A nanobody against ribosomal protein uL23

The site considered here on large ribosomal subunit protein uL23, from Methanococcus maripaludis, posed a problem of mixed chemistry. Phenylalanine, leucine and isoleucine side chains lay among acidic residues and exposed backbone at the ends of helices. A binder had to cover the nonpolar surface while leaving the neighboring polar groups with partners or with access to water.

The target sequence: MDAFDVIKTPIVSEKTMKLIEEENRLVFYVERKATKADVRAAIKELFDAEVADINTSITPKGKKKAYITLKDEYNAGEVAASLGIY

The starting nanobody: QVQLQESGGGLVQAGGSLRLSCAASGYISRNYAMGWYRQAPGKEREFVAAISYGGATKYADSVKGRFTISRDNAKNTVYLQMNSLKPEDTAVYYCAAANALNFDDVGYWGQGTQVTVSS

Predicted complex (target, then binder):
């Protein structure tokens, strides 16, 4: 899957800001058909960042959320800041 | 503050090749895709190609297979190799840094370089 089509929209809330700061974890809506492998590849291909762990869930409206923990060598706060989340 | 400097534009015969370069001054965040847009006289500026920090590429349908975008992160420089050029590729080409998740959100523009393709 084309990396630019996998990651849709950052999810911004007080909860997701804490995940960024405390757990090095980003939260995005992602393409519904995207696998965890697709998400891992997209994060690498878009941002040159390595993923430690991915959890996904489907919202009641059918959108897919991805909780993406970056490896310690990478800073989720830096990624979030440049996306305008901060 | 980031400044983008294009080079490599010029006049070339149809079927020929040209390589554009764009050097960025200052820090470019990982979230930017670097790319090229172009504007022909009397037309709207249109997307040509982009490359993310990690190397993912995207091309407009009109240039696929003819243009190749590449990136040297150590030099803060993006290149556009343009092969099999056509008169309809004639335009001012602008280097840009855009949000990798939304190419309509351009944070920085270059001043542009003219590319003219003669028949």
């Amino acid at each position: 899957m084309d990396a630019f089509d996998v990651i849709k929209t950052p999810i911004v809330s007080e909860k997701t800001m804490k995940l960024i700061e405390e757990e090095n974890r980003l939260v995005f809506y992602v393409e519904r058909k995207a696998t965890k492998a697709d998400v891992r590849a997209a994060i690498k291909e878009l941002f040159d960042a390595e993923v430690a762990d991915i959890n996904t869930s489907i919202t009641p409206k059918g959108k897919k959320k991805a909780y993406i923990t970056l490896k310690d060598e990478y800073n989720a706060g830096e990624v979030a800041a440049s996306l305008g989340i901060y | 503050q980031v400044q983008l400097q294009e080079s490599g534009g010029g006049l070339v015969q149809a079927g020929g090749s040209l390589r554009l370069s764009c050097a960025a001054s200052g820090y470019i965040s990982r979230n930017y895709a670097m790319g090229w847009y172009r504007q022909a006289p009397g037309k709207e500026r249109e997307f040509v190609a982009a490359i993310s920090y990690g190397g993912a590429t995207k091309y407009a349908d009109s240039v696929k297979g003819r243009f190749t975008i590449s990136r040297d992160n150590a030099k803060n420089t993006v290149y556009l190799q343009m092969n099999s050029l056509k008169p309809e590729d004639t335009a001012v080409y602008y280097c840009a840094a855009a949000n990798a998740l939304n190419f309509d959100d351009v944070g920085y523009w270059g001043q542009g370089t003219q590319v003219t393709v003669s028949s």

Residues are numbered sequentially along each chain, not by an antibody scheme. However reasonable they seem, all structures and binding effects described here were computed, not measured.

In the starting model, the binder's CDR3 loop placed L101 against target I7, F28, F47 and L83, and F103 against target F4. CDR2 hydrogen-bonded to the backbone of target E45, while CDR1 reached target D48 and the helix bearing V79 and S82. Each trial altered the best design so far, the incumbent, and was compared with it.

The first trial combined S52Y, G54Q and K58M in CDR2 and was predicted to be severely damaging. Binder S52 and G54 had hydrogen-bonded to the backbone of target E45, and K58 had rested on target F4. The variant could not be placed reliably on the target. Larger side chains may have obstructed the loop's close approach, but no single change could be blamed.

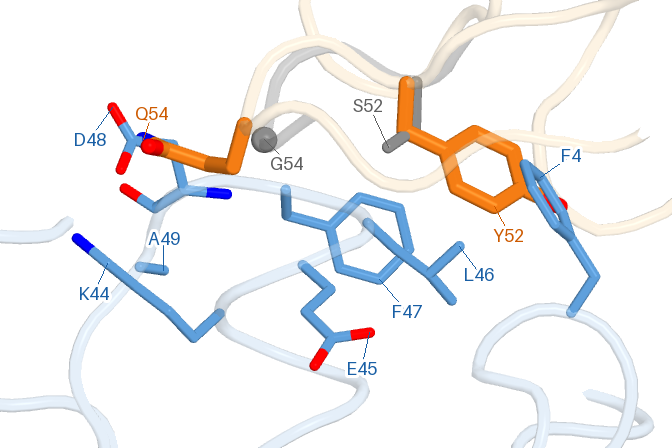
G54Q and S52Y near target F4, E45 and L46, with old side chains in gray, new ones in orange and target residues in blue. In every panel, a dashed line is a polar contact in that particular model; the text goes by what most predictions agree on, which may be fewer bonds.

S29N, N99Q and L101K, tried together, were strongly disfavored by the calculation. Binder S29 in CDR1 had hydrogen-bonded to target S82, and N99 in CDR3 had grazed target L83. No dependable complex emerged. A likely cost was the charged lysine at 101, where leucine had lain among nonpolar target side chains.

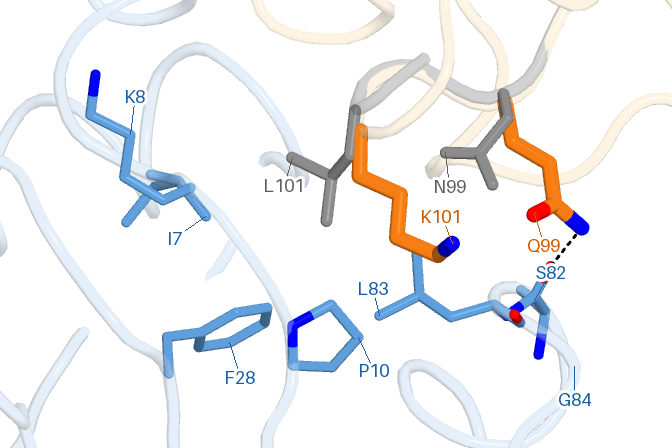
L101K and N99Q beside target I7, F28 and L83.

With A33L and G54H, predicted binding was greatly reduced. Binder A33 in CDR1 had only brushed target F4, whereas G54 had bonded backbone to backbone with target E45. Either enlargement could have crowded the interface, though the variant's position was too uncertain to tell.

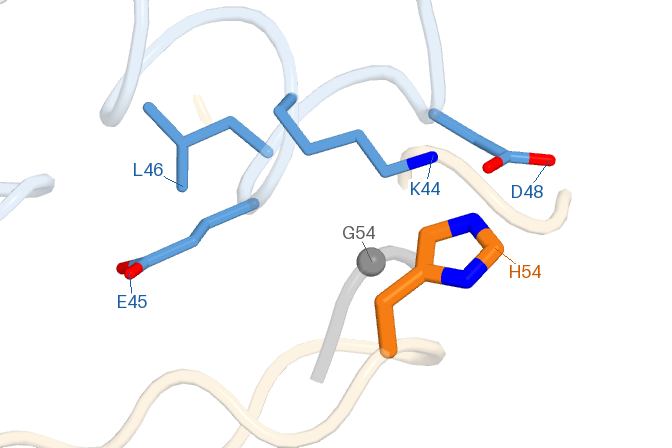
G54H near target K44, E45, L46 and D48.

The fourth trial, S52T, G55K and A100D, was expected to hurt badly. The first two changes altered residues bonded to the backbone of target E45. The third put a carboxylate in CDR3 near target F4 and F47, whose rings would offer little compensation for lost water. Without a credible pose, these remained possible causes only.

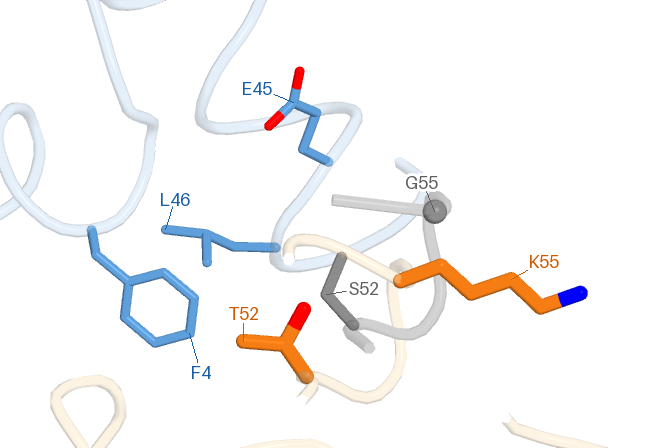
S52T and G55K beside target F4, E45 and L46.

Pairing A56S with D105E reduced predicted binding. The methyl group of binder A56 in CDR2 had lain against target F4 and E45, while D105 in CDR3 had no lasting partner. A hydroxyl may have suited the phenylalanine less well, but the new contacts could not be established.

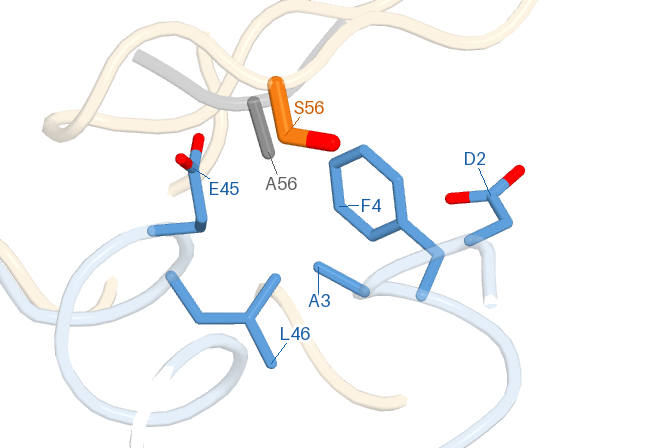
A56S near target F4, E45 and L46.

G55Y with F103Y was predicted to be highly damaging. One change put a ring on the CDR2 glycine bonded to target E45, and the other added a hydroxyl to the CDR3 ring touching target F4. The model settled on no clear arrangement, and the two effects could not be separated.

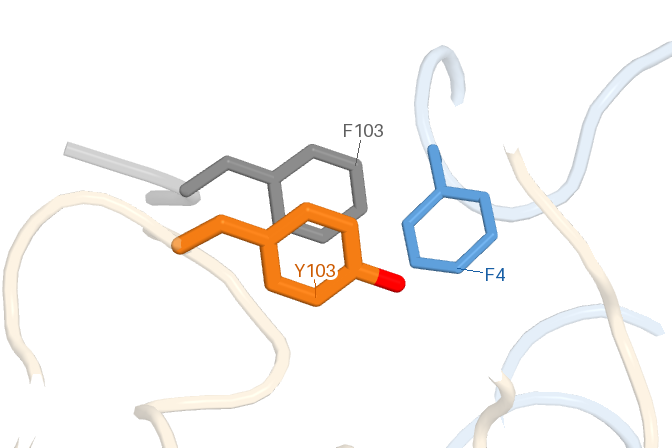
F103Y beside target F4.

The seventh trial introduced N31W, Y53K and A98V, and predicted binding was greatly improved. In CDR1, W31 leaned on target E78, giving up the asparagine's hydrogen bonds to target V79 and S82. In CDR2, Y53 had lain against target D48; K53 kept that contact, reached target F47 and formed a backbone hydrogen bond with target L46. Lysine's nonpolar stem and positive tip plausibly suited this aromatic and acidic patch. Binder V98 had no steady contact, but its neighbor N99 gained a hydrogen bond to the backbone of target L83, while S52 lost its packing on target F4. All three changes passed into the new incumbent and shared the credit.

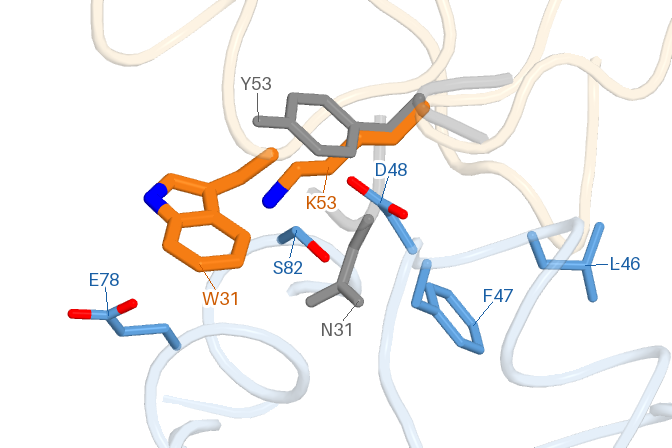
N31W and Y53K with target L46, F47, D48, E78 and S82.

The reversion W31N, made together with K58R, was predicted to be advantageous. Binder N31 exchanged the tryptophan's contact with target E78 for a backbone hydrogen bond to target S82. R58 stayed against target F4 and added a salt bridge to target D2, a double role that fits arginine's flat, charged end. Both changes were kept, and the result suggested that tryptophan had not been essential to the previous gain.

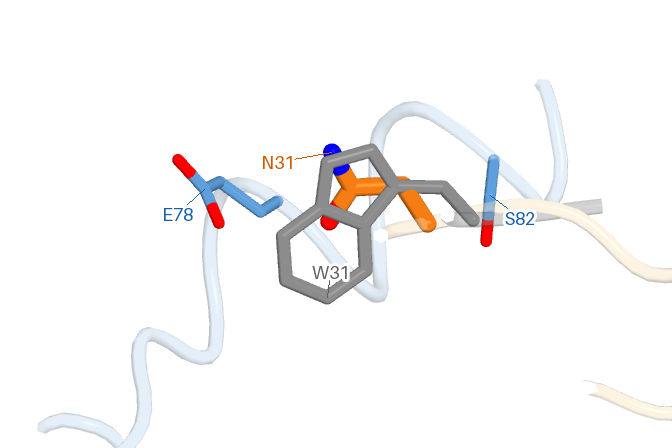
W31N near target E78 and S82.

The calculation strongly disfavored G55P with R58L. Binder P55 settled against target E45 and the backbone hydrogen bonds of CDR2 were rearranged. L58 retained neither the salt bridge to target D2 nor the contact with target F4. The lost charge and the stiffened loop could each have contributed.

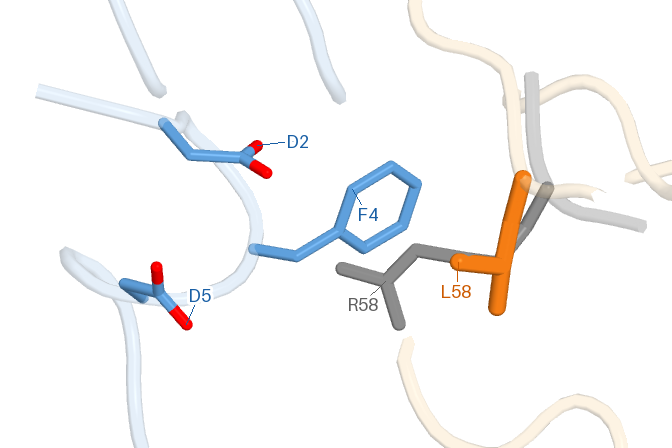
R58L near target D2, F4 and D5.

N31Y and L101W together were expected to hurt considerably. Binder N31 had bonded to target S82, and L101 had fitted among target I7, F28, F47 and L83. No trustworthy pose was found. Tryptophan may have been too large for that patch, although the tyrosine could also have been responsible.

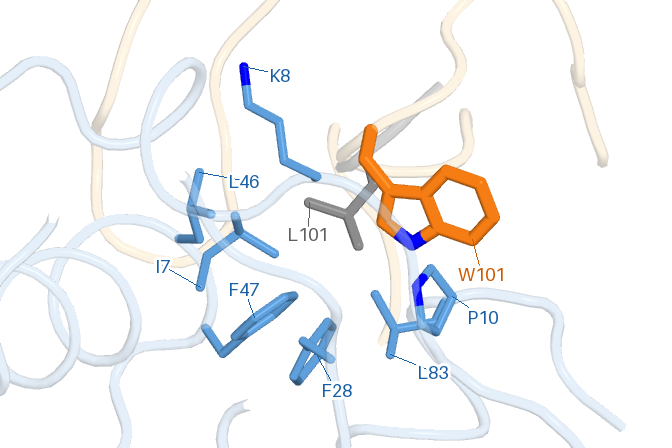
L101W among target I7, F28, F47 and L83.

The single change Y27K was favored by the calculation and entered the incumbent. This CDR1 tyrosine had only skimmed target A81, and the lysine found no steady partner. Elsewhere, binder N31 gained packing on target V79 and L101 lost it on target F47. The contacts did not readily explain the gain, though added positive charge may have complemented the acidic site.

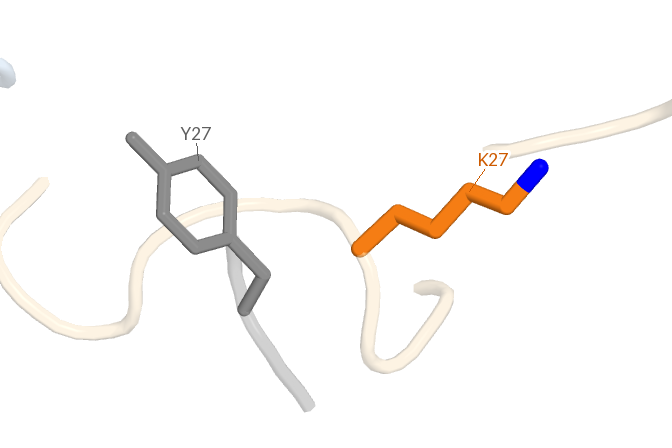
Y27K, with no target residue near enough to be drawn.

Predicted binding was sharply reduced by S52R with A56V. Binder R52 lay against target F4 and L46 but lacked the serine's hydrogen bond to the backbone of target E45, and V56 lost the alanine's contact with target F4. The bond from binder N31 to target S82 also disappeared, as did a salt bridge that R58 had by then formed with target D5. Extra bulk in CDR2 seemed to have disturbed the wider fit.

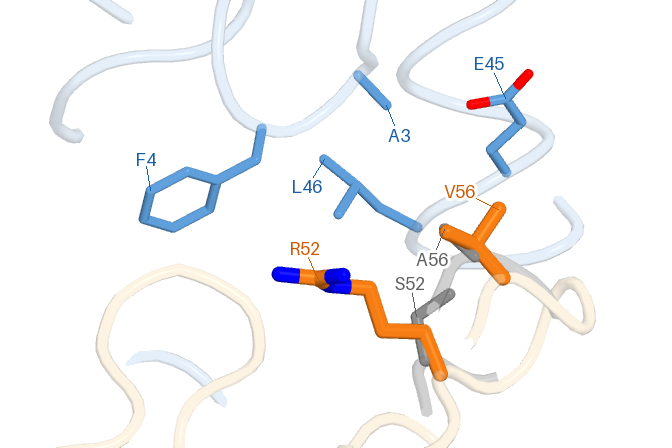
S52R and A56V beside target F4, E45 and L46.

The thirteenth trial, S29F, K53Y and R58K, was predicted to be very damaging. Binder F29 found no stable contact, and Y53 lost the lysine's backbone bond to target L46 and its packing on target F47. Binder N31 left target V79, while R30 gained a salt bridge to target D48. Because K58 still paired with target D2 and D5, lost salt bridges there could not explain the result.

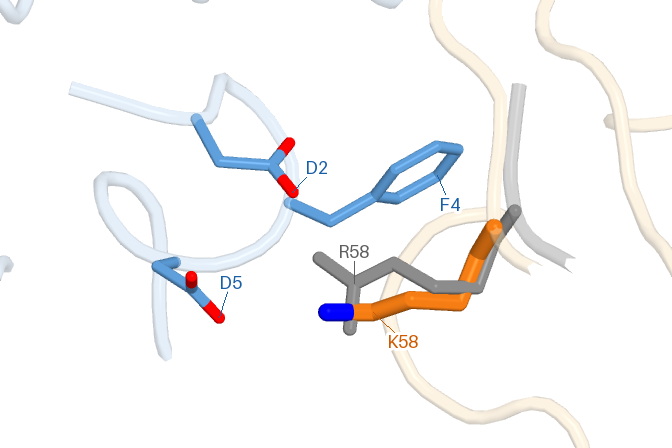
R58K near target D2, F4 and D5.

Y32L alone was disfavored by the calculation. Leucine at this CDR1 position touched target S82 as tyrosine had, but neighboring binder N31 lost its backbone hydrogen bond to that serine. The aromatic ring may therefore have helped to hold the loop in position.

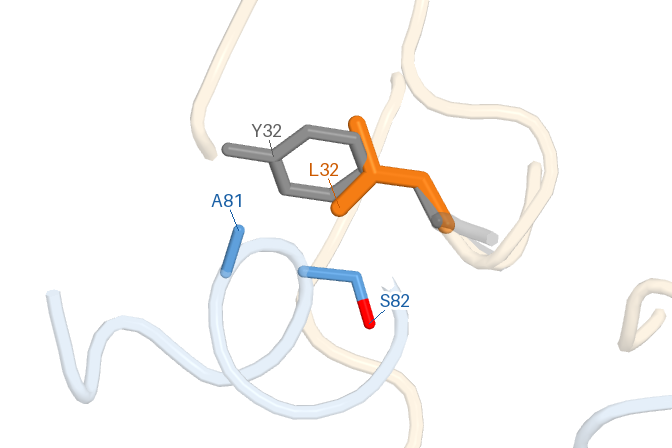
Y32L beside target A81 and S82.

G55R was predicted to be tolerated, with binding essentially unchanged, and the incumbent kept its glycine. Both residues made only glancing contact with target E45. Position 55 could thus accept a long side chain in this background, a caution against blaming it for the earlier combined losses.

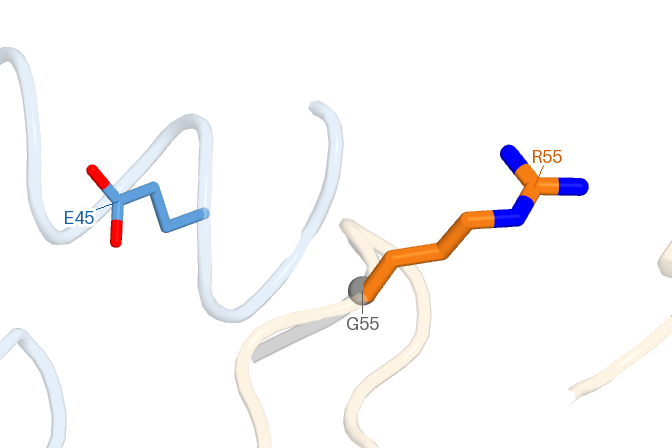
G55R near target E45.

The combination of N31H, K53R and A100I was expected to hurt. Binder H31 turned from target V79 and S82 to hydrogen-bond with target E78. R53 kept the backbone bond to target L46 and added a bond to the backbone of target F47, but left target D48. I100 pressed on target F4 and F47, while binder F103 lost target F4 and R58 lost target D5. The new contacts apparently came at the expense of established ones.

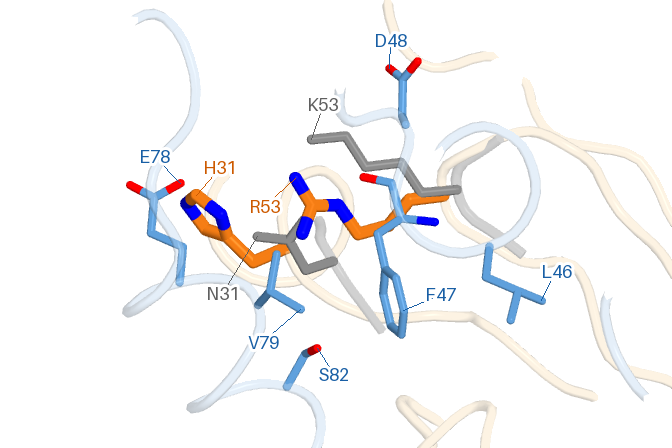
K53R and N31H with target L46, F47, D48, E78, V79 and S82.

When N31H was joined by G54S and R58K, predicted binding was much reduced. Binder H31 bonded to the backbone of target F47 instead of to target S82. S54 still bonded to target E45, though no longer backbone to backbone, and K58 paired with target D5 but not D2. Although CDR3 gained packing on target F47, binder K53 lost its hold on target L46 and F47, perhaps because the adjacent serine reshaped the turn.

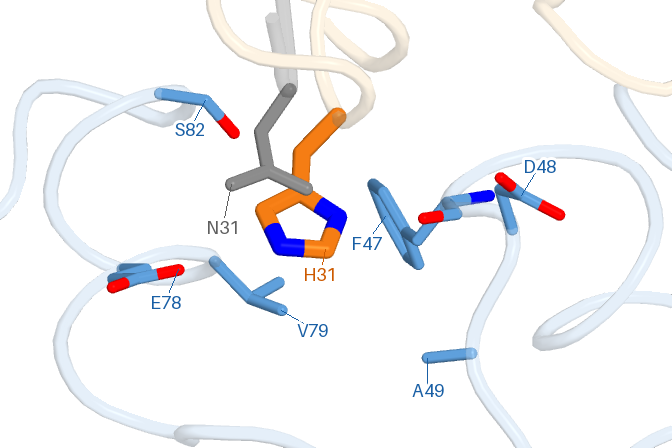
N31H among target F47, E78, V79 and S82.

N31A with G55T was heavily disfavored by the calculation. Alanine at 31 made only faint contacts, losing the packing on target V79 and the bond to target S82. Binder T55 and A56 gained backbone bonds to target E45. Since position 55 had tolerated arginine, the loss at 31 was a reasonable suspect, although branched threonine might have imposed its own strain.

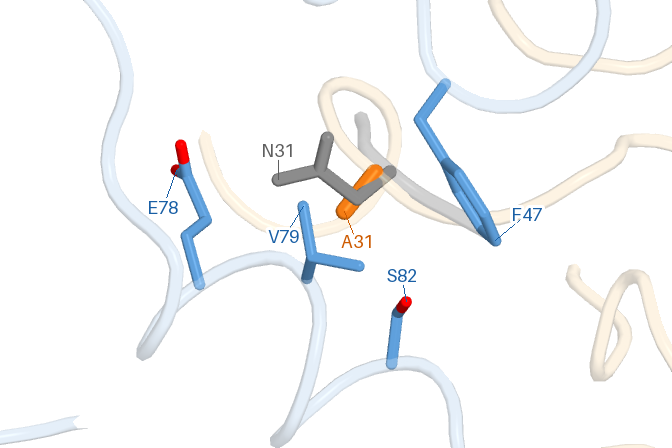
N31A near target F47, E78, V79 and S82.

Restoring two starting residues through K53Y and R58K was predicted to be severely damaging. Binder Y53 kept the backbone bond to target L46 and the contact with target D48, but no longer lay against target F47. K58 held target D2 and F4 but lost D5. The contact differences were modest for so large an effect, which supported K53 and R58 as a pair without dividing the credit.

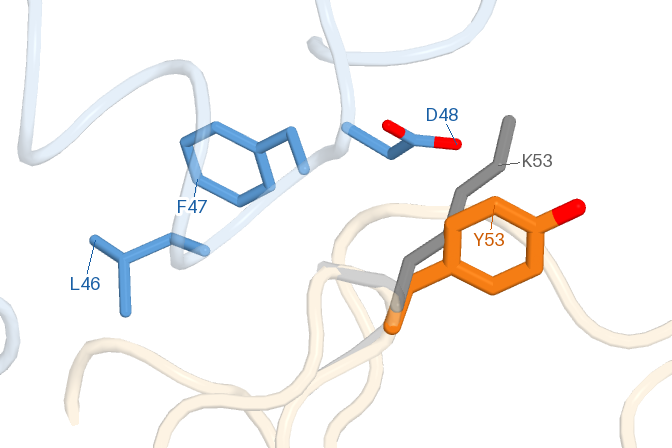
K53Y beside target L46, F47 and D48.

The best design overall was the incumbent from the eleventh trial. It differed from the start by Y27K, Y53K, K58R and A98V, and had a confidently modelled interface and greatly improved predicted binding.

Its sequence: QVQLQESGGGLVQAGGSLRLSCAASGKISRNYAMGWYRQAPGKEREFVAAISKGGATRYADSVKGRFTISRDNAKNTVYLQMNSLKPEDTAVYYCAAVNALNFDDVGYWGQGTQVTVSS

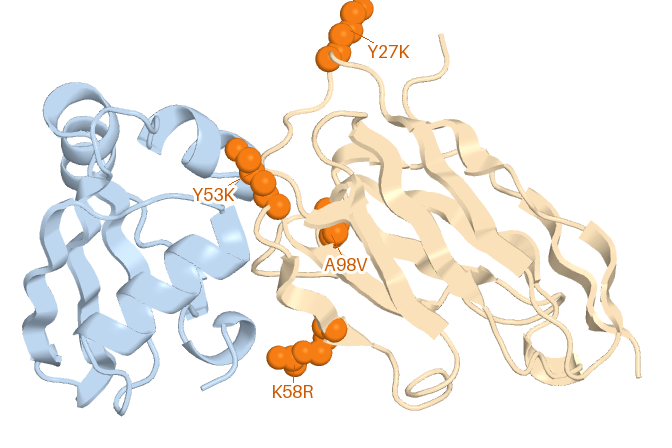
The final complex, with the target in pale blue, the binder in pale orange and side chains that differ from the start as orange spheres.

For this target, the predictions favored a binder with a nonpolar center and positive charge around it. In CDR3, L101 covered target I7, F28 and L83, F103 met target F4, and N99 bonded to the backbone of target L83. In CDR2, long basic side chains served where aromatic and acidic groups adjoined: K53 at target F47 and D48, and R58 at target D2, F4 and D5. Small residues at binder 52, 54 and 56 lay close against the helix end around target E45. In CDR1, the preferred residues were N31 and Y32 by target S82, and lysine at 27 despite its lack of a direct partner.

The predictions argued against enlarging binder 52, 54 or 56, putting charge or great bulk at 101, and replacing K53 or R58, although each of these warnings rested on combined changes. Exchanging the ring at binder 32 for leucine was disfavored on its own, whereas position 55 had room for arginine.